# Changes to a minibinder against a transglycosylase SLT domain-containing protein

The target is a transglycosylase SLT domain-containing protein from Campylobacterales.

Target sequence: MKKLLLFLLVVNLGICSEFNHLFIKHGKLNNISPLLLYGIAKTESSLNPNQVARNDNGSYDIGIMQINSIHLPELKSMGYKEKDLFNPDINIGFGAIVLKRCINKWGLNYKALNCYNGKVNNNTYNIKVVSNIANYNKNFNQIIK

Starting binder sequence: MSIKEWLEETLEKAEKGEMTKEELQEVLDVIHIYLSIPAPKEEDDKEELEQIKIIVKKIKKIKAQ

Folding the sequences together gives this model.
Amino acid sequence: MKKLLLFLLVVNLGICSEFNHLFIKHGKLNNISPLLLYGIAKTESSLNPNQVARNDNGSYDIGIMQINSIHLPELKSMGYKEKDLFNPDINIGFGAIVLKRCINKWGLNYKALNCYNGKVNNNTYNIKVVSNIANYNKNFNQIIK
Amino acid sequence: MSIKEWLEETLEKAEKGEMTKEELQEVLDVIHIYLSIPAPKEEDDKEELEQIKIIVKKIKKIKAQ
């Protein structure tokens, strides 16, 4: 019983990433490649929707896309509470909006990725994101299909 | 896998008709970002970058069909 249940759980996780449908959904809604959203989520939290990190300035980053607490007033105006950022659908959705703003400001280039991280210049964040996308290549078709 | 290896696999799938135009554009958007990174310092990195650009041109040609 336990081995069969564990086997079924492992097989399901191995076929499709738990969050791929959310990357596709929010990619389409924001006209952003789902691969970029995946790459950011992998870089920021290793796809952990419960990740929280504190910053030196007293702010903190929440969830799978590591949404900074400076955005909480905007999220509240959209009808969300801080705890909703642990929901990957809401978290990825807001992360996509933030990335879209960076792309609108800097263009579709490495500066837009660095903008998401908060420091446009002298930052290798963009390289980490693209490398994580390339390393996920085996699941690439699953993300976009 | 490396960026080049990823693109070689993408090109192979595209040549077999296994990728949609939308899927190819999603890959091309990522590579557009990668290619926007300032030029590499090392000669071997420059050569790999030129090979990547060649693969990208081939993918764009297939997508345009």

All structures and binding effects described here come from computation, and none has been measured experimentally.

## Asp29 to Lys and Ile33 to Lys

Both changes lie in the binder's second helix, where Asp29 touches the target's Leu108 and Ile33 rests against Leu36, Leu108, Asn109, Tyr110 and Leu113. Predicted affinity falls sharply from the starting design, and no reliable pose emerges. A charge at position 33 probably suits this largely hydrophobic patch poorly, although either lysine could be responsible.

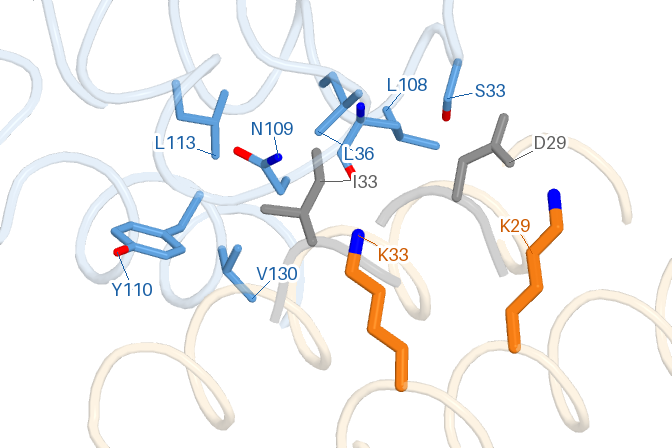
Asp29 to Lys and Ile33 to Lys, overlaid on the earlier pose near target Leu36, Leu108 and Leu113, with old side chains gray, new ones orange and target residues blue. Only one of the repeated predictions is pictured each time, with dashes for its possible hydrogen bonds; only those that persist from model to model count as bonds in the text.

## Tyr34 to Phe and Ile37 to Leu

Binder Tyr34 meets target Val130, while Ile37, in the following loop, contacts Tyr110 and Asn126. The pair is predicted to weaken binding. Phe34 only grazes Val130 and Leu37 retains just Tyr110, suggesting looser packing.

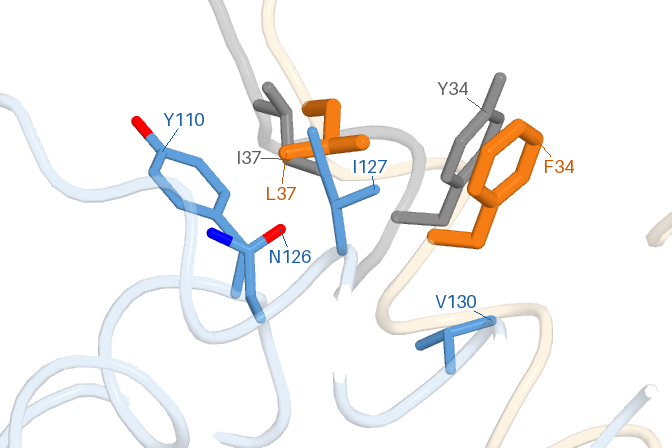
Tyr34 to Phe and Ile37 to Leu beside target Tyr110, Asn126 and Val130.

## Glu9 to Ser, Glu23 to Tyr and Ile33 to Tyr

Glu9, in the binder's first helix, has no lasting target contact. Glu23, in the second, touches target Ile144 and Lys145, and Ile33 occupies the Leu108 patch. Predicted affinity is essentially unchanged. Ser9 stays clear, Tyr23 meets Asn141 instead, and Tyr33 keeps the patch except Tyr110, so an aromatic ring appears tolerable there.

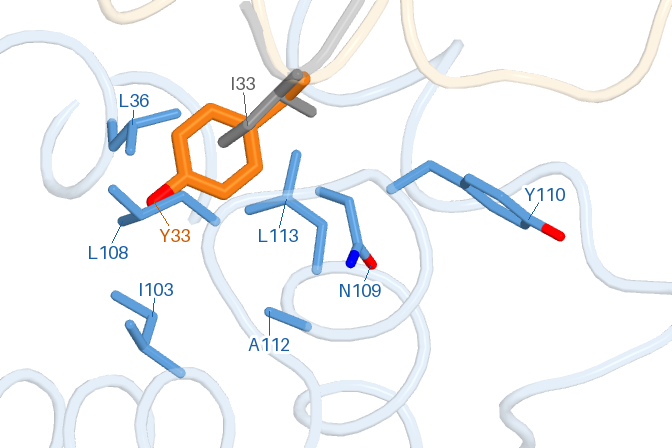
Ile33 to Tyr among target Leu36, Leu108, Asn109 and Leu113.

## Glu9 to Tyr, Glu23 to Asp and Ile33 to Leu

The same binder positions change: the noncontacting Glu9, Glu23 beside target Ile144 and Lys145, and Ile33 on the Leu108 patch. This combination is expected to reduce affinity greatly. No dependable pose is found, leaving no contacts to explain why.

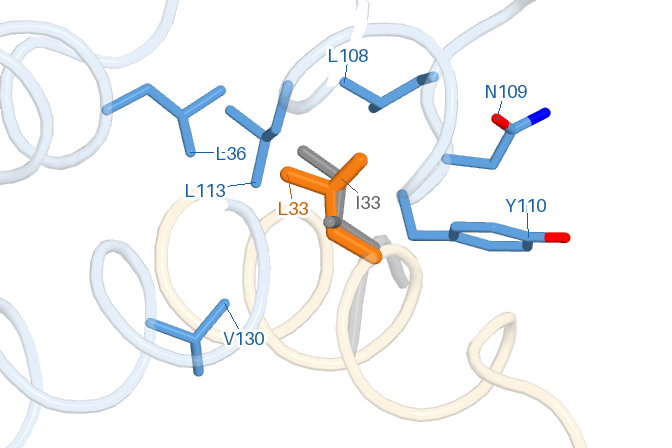
Ile33 to Leu near target Leu36, Leu108 and Leu113.

## Asp29 to Ser and Pro38 to Leu

Binder Asp29 lies against target Leu108, and the loop residue Pro38 against Tyr110. Predicted affinity falls steeply. The binder adopts another pose, with Ser29 brushing Ala134 and Leu38 on Leu36, Leu108 and Asn109. Losing the rigid proline may contribute to the shift.

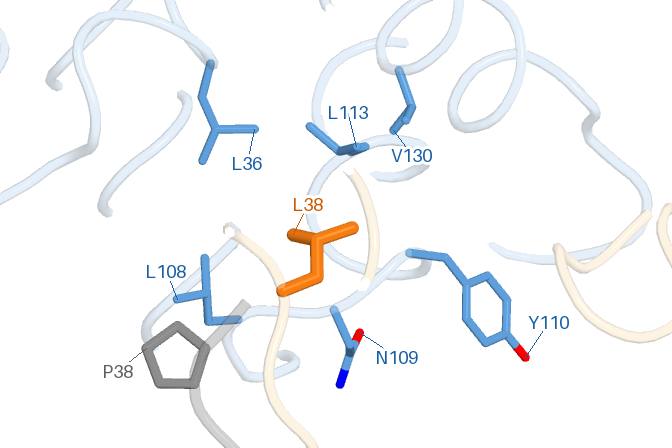
Pro38 to Leu near target Leu36, Leu108 and Asn109, with the old binder overlaid on the new pose.

## Met19 to Phe and Ile33 to Val

Met19, in the loop between the binder's first two helices, makes no steady contact, whereas Ile33 covers the target's Leu108 patch. Together the changes are predicted to strengthen binding, and this design becomes the running best. Phe19 reaches target Ile144, while the smaller Val33 keeps Leu108, Asn109 and Leu113. Either added hydrophobic contact or an easier fit could account for the gain.

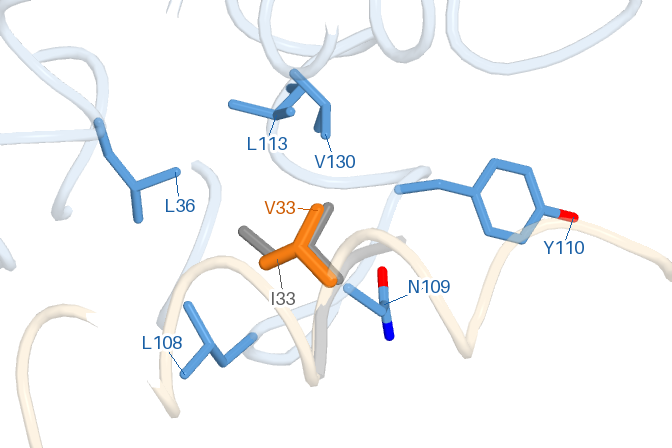
Ile33 to Val against target Leu108, Asn109 and Leu113.

## Glu23 to Asp and Val27 to Ala

In the running best, binder Glu23 touches target Ile144 and forms a salt bridge with Lys145; nearby Val27 skims Leu35 and Ile144. Shortening both is expected to reduce affinity. Asp23 preserves the contacts and Ala27 grazes Leu35 and Phe140, but binder Phe19 leaves Ile144. Poorer packing around Ile144 is a plausible cause.

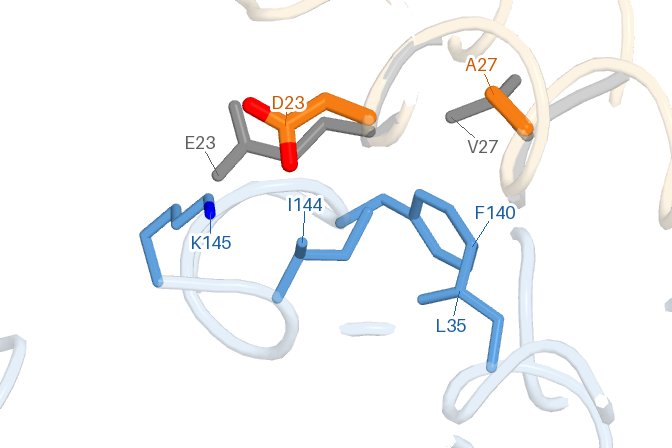
Glu23 to Asp and Val27 to Ala near target Leu35, Phe140, Ile144 and Lys145.

## Pro38 to Trp

Binder Pro38, which rests on target Tyr110, changes alone. The design is predicted to weaken binding severely. Trp38 contacts Asn109 and Tyr110, but the pose shifts, suggesting that this loop depends on proline's compactness or backbone restraint.

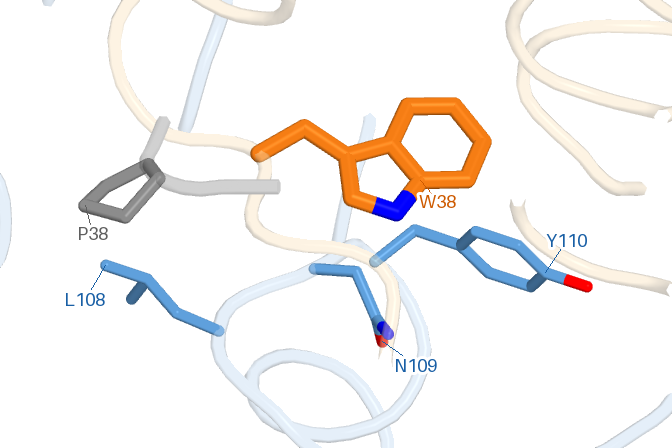
Pro38 to Trp near target Asn109 and Tyr110, with the old binder overlaid on the new pose.

## Phe19 to Leu

Binder Phe19 leans on target Ile144. With leucine, predicted affinity holds about level, and Phe19 is retained. Leu19 scarcely reaches Ile144, so close packing here seems to contribute little.

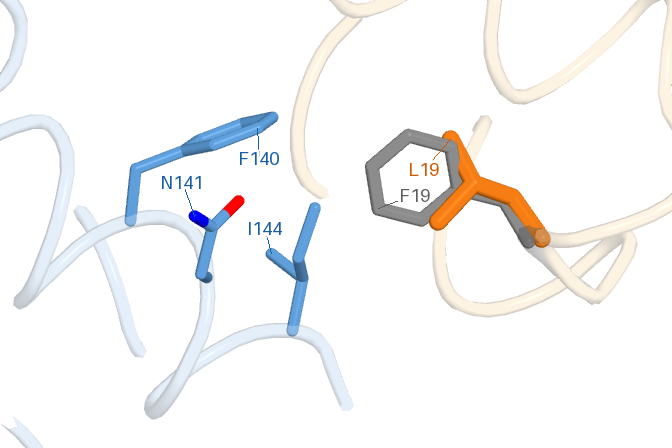
Phe19 to Leu beside target Phe140 and Ile144.

## Glu26 to Trp

Glu26, in the binder's second helix, contacts target Ser33 and Pro34 and makes a backbone hydrogen bond to Ser33. Predicted affinity rises substantially, and Trp26 enters the running best. It keeps these interactions and adds Lys28 and Ile144, while binder Glu22 gains a salt bridge with Lys28. The broad indole ring probably covers nonpolar surface that glutamate cannot.

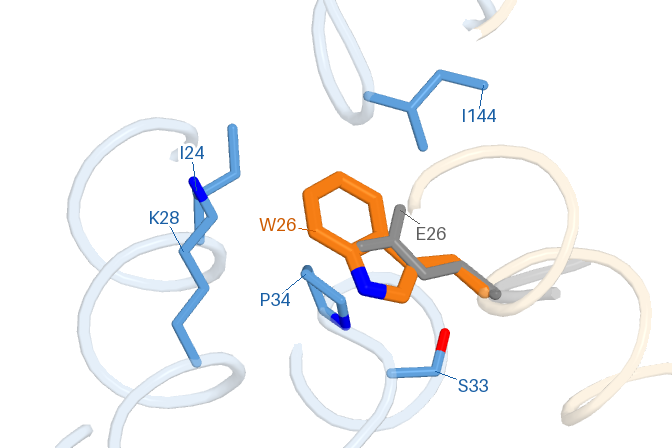
Glu26 to Trp among target Lys28, Ser33, Pro34 and Ile144.

## Trp26 to Glu and Asp29 to Asn

Binder Trp26 spans target Lys28, Ser33, Pro34 and Ile144, and Asp29 adjoins Leu108. The changes are expected to reduce affinity markedly. Glu26 loses Lys28, the binder's Glu22 salt bridge disappears, and its Trp6 leaves target Leu35. Asn29 still meets Leu108, and removal of the indole may be explanation enough.

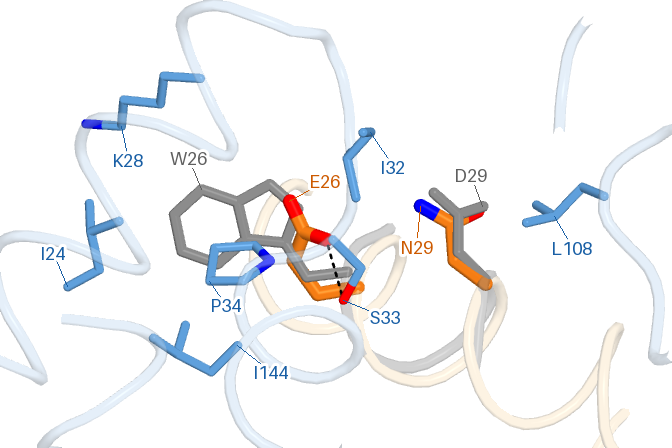
Trp26 to Glu and Asp29 to Asn near target Lys28, Pro34, Leu108 and Ile144.

## Phe19 to Met and His32 to Gln

Binder Phe19 now contacts target Phe140, Ile144 and Lys145, while His32, in the second helix, touches Leu108 and hydrogen bonds to its backbone. Predicted affinity hardly moves, and neither change is kept. Met19 retains only Phe140. Gln32 reproduces both histidine interactions, so its amide seems an adequate substitute.

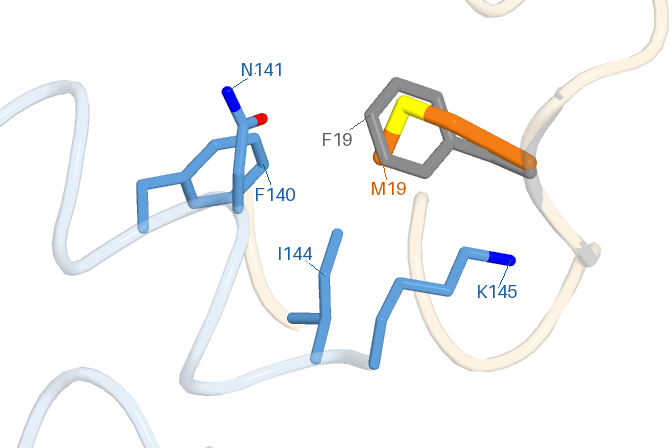
Phe19 to Met near target Phe140, Ile144 and Lys145.

## Ile3 to Val, Phe19 to Leu and Ile37 to Gly

Ile3, in the binder's first helix, meets target Val130 and Ala134. Phe19 contacts Phe140, Ile144 and Lys145, and Ile37 contacts Tyr110 and Asn126. The set is predicted to strengthen binding, and all three changes join the running best. Val3 and Gly37 make only glancing contact, and Leu19 keeps Ile144. Binder Trp26 gains target Ile24 and binder Val30 regains Val130, so trimming may let the second helix settle closer, though no individual change can be credited.

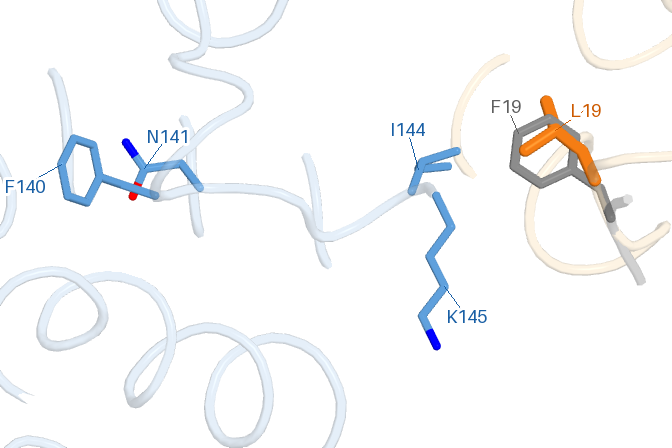
Phe19 to Leu near target Phe140 and Ile144.

## Val33 to Glu, Tyr34 to Phe and Pro38 to Ile

Binder Val33 sits on target Leu108, Asn109 and Leu113, Tyr34 on Val130, and Pro38 on Tyr110. Predicted affinity falls drastically, with no credible pose. Charge on the hydrophobic patch and loss of proline are both likely contributors.

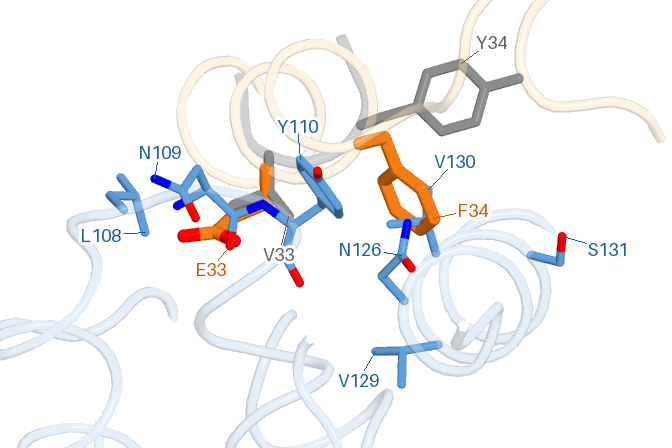
Val33 to Glu and Tyr34 to Phe, overlaid on the earlier pose near target Leu108, Asn109 and Val130.

## Val3 to Leu, Leu19 to Glu and Trp26 to Phe

Binder Val3 grazes target Val130 and Ala134, Leu19 touches Ile144, and Trp26 contacts Ile24, Lys28, Ser33, Pro34, Ile143 and Ile144. This design is expected to reduce affinity. Leu3 packs more firmly, but Glu19 merely brushes Lys145 and Phe26 loses Ile24, Lys28 and Ile143. The smaller ring is a likely cause, possibly compounded by the charge at position 19.

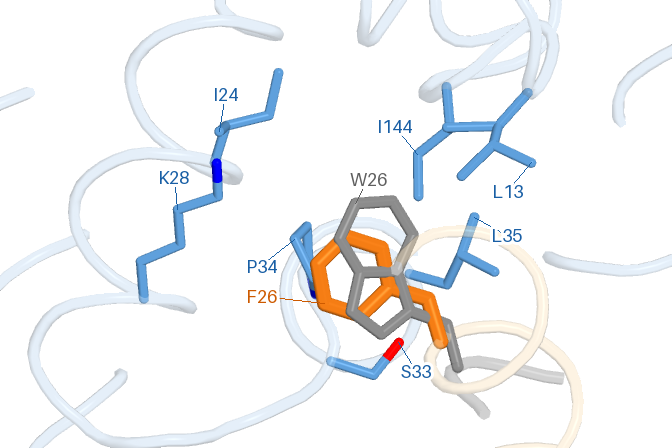
Trp26 to Phe among target Ile24, Lys28, Pro34 and Ile144.

## Glu23 to Ile

Binder Glu23 lies against target Ile144. The change is predicted to leave binding much as it is and is not adopted. Ile23 has no stable contact and binder Trp26 loses Ile144, suggesting that neither contact is essential.

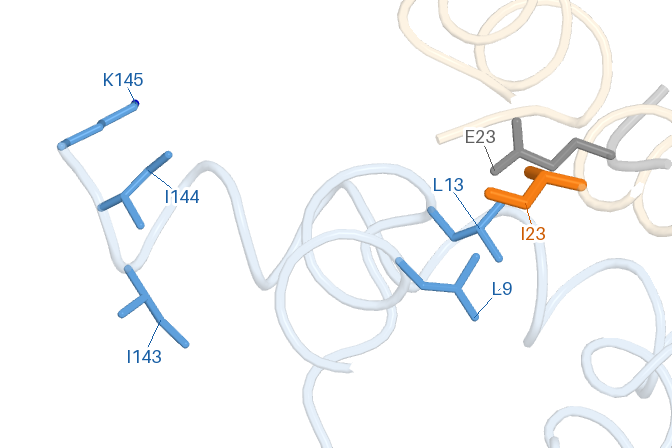
Glu23 to Ile near target Ile143, Ile144 and Lys145.

## What the predictions favor

The best design overall carries Ile3 to Val, Met19 to Leu, Glu26 to Trp, Ile33 to Val and Ile37 to Gly. Its interface is modelled with confidence, and its predicted affinity is far above that of the start.

Final binder sequence: MSVKEWLEETLEKAEKGELTKEELQWVLDVIHVYLSGPAPKEEDDKEELEQIKIIVKKIKKIKAQ

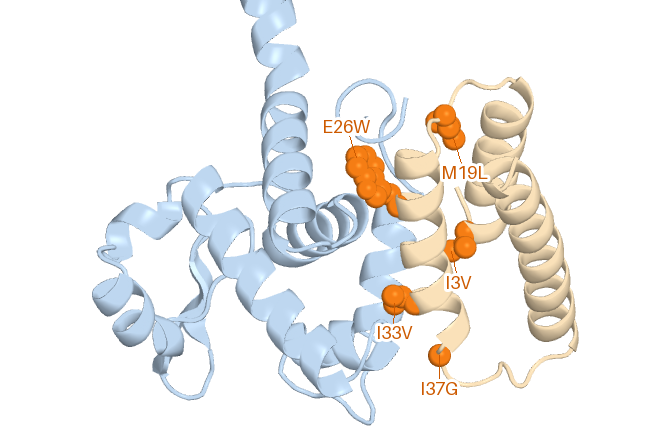
The final complex, with the target pale blue, the binder pale orange and side chains differing from the start as orange spheres.

The predictions favor an interface built on the binder's second helix. The clearest preference is a large aromatic, tryptophan, at position 26, spanning target Ile24, Lys28, Pro34 and Ile143, with binder Glu22 pairing with Lys28. Position 33 suits an uncharged residue such as valine against target Leu108 and Leu113. Position 32 accepts histidine or glutamine as a hydrogen bond donor to the Leu108 backbone. Binder Trp6 and Val30, which cover target Leu35 and Ile133, and Ser36, which bonds to the Tyr110 backbone, remain untested.

Position 19 accommodates several hydrophobic residues, and small side chains serve at 3 and 37. The predictions argue against shrinking Trp26, placing a charge at 33 or replacing Pro38. Asp29 and Tyr34 are also best retained, although they change only alongside other residues.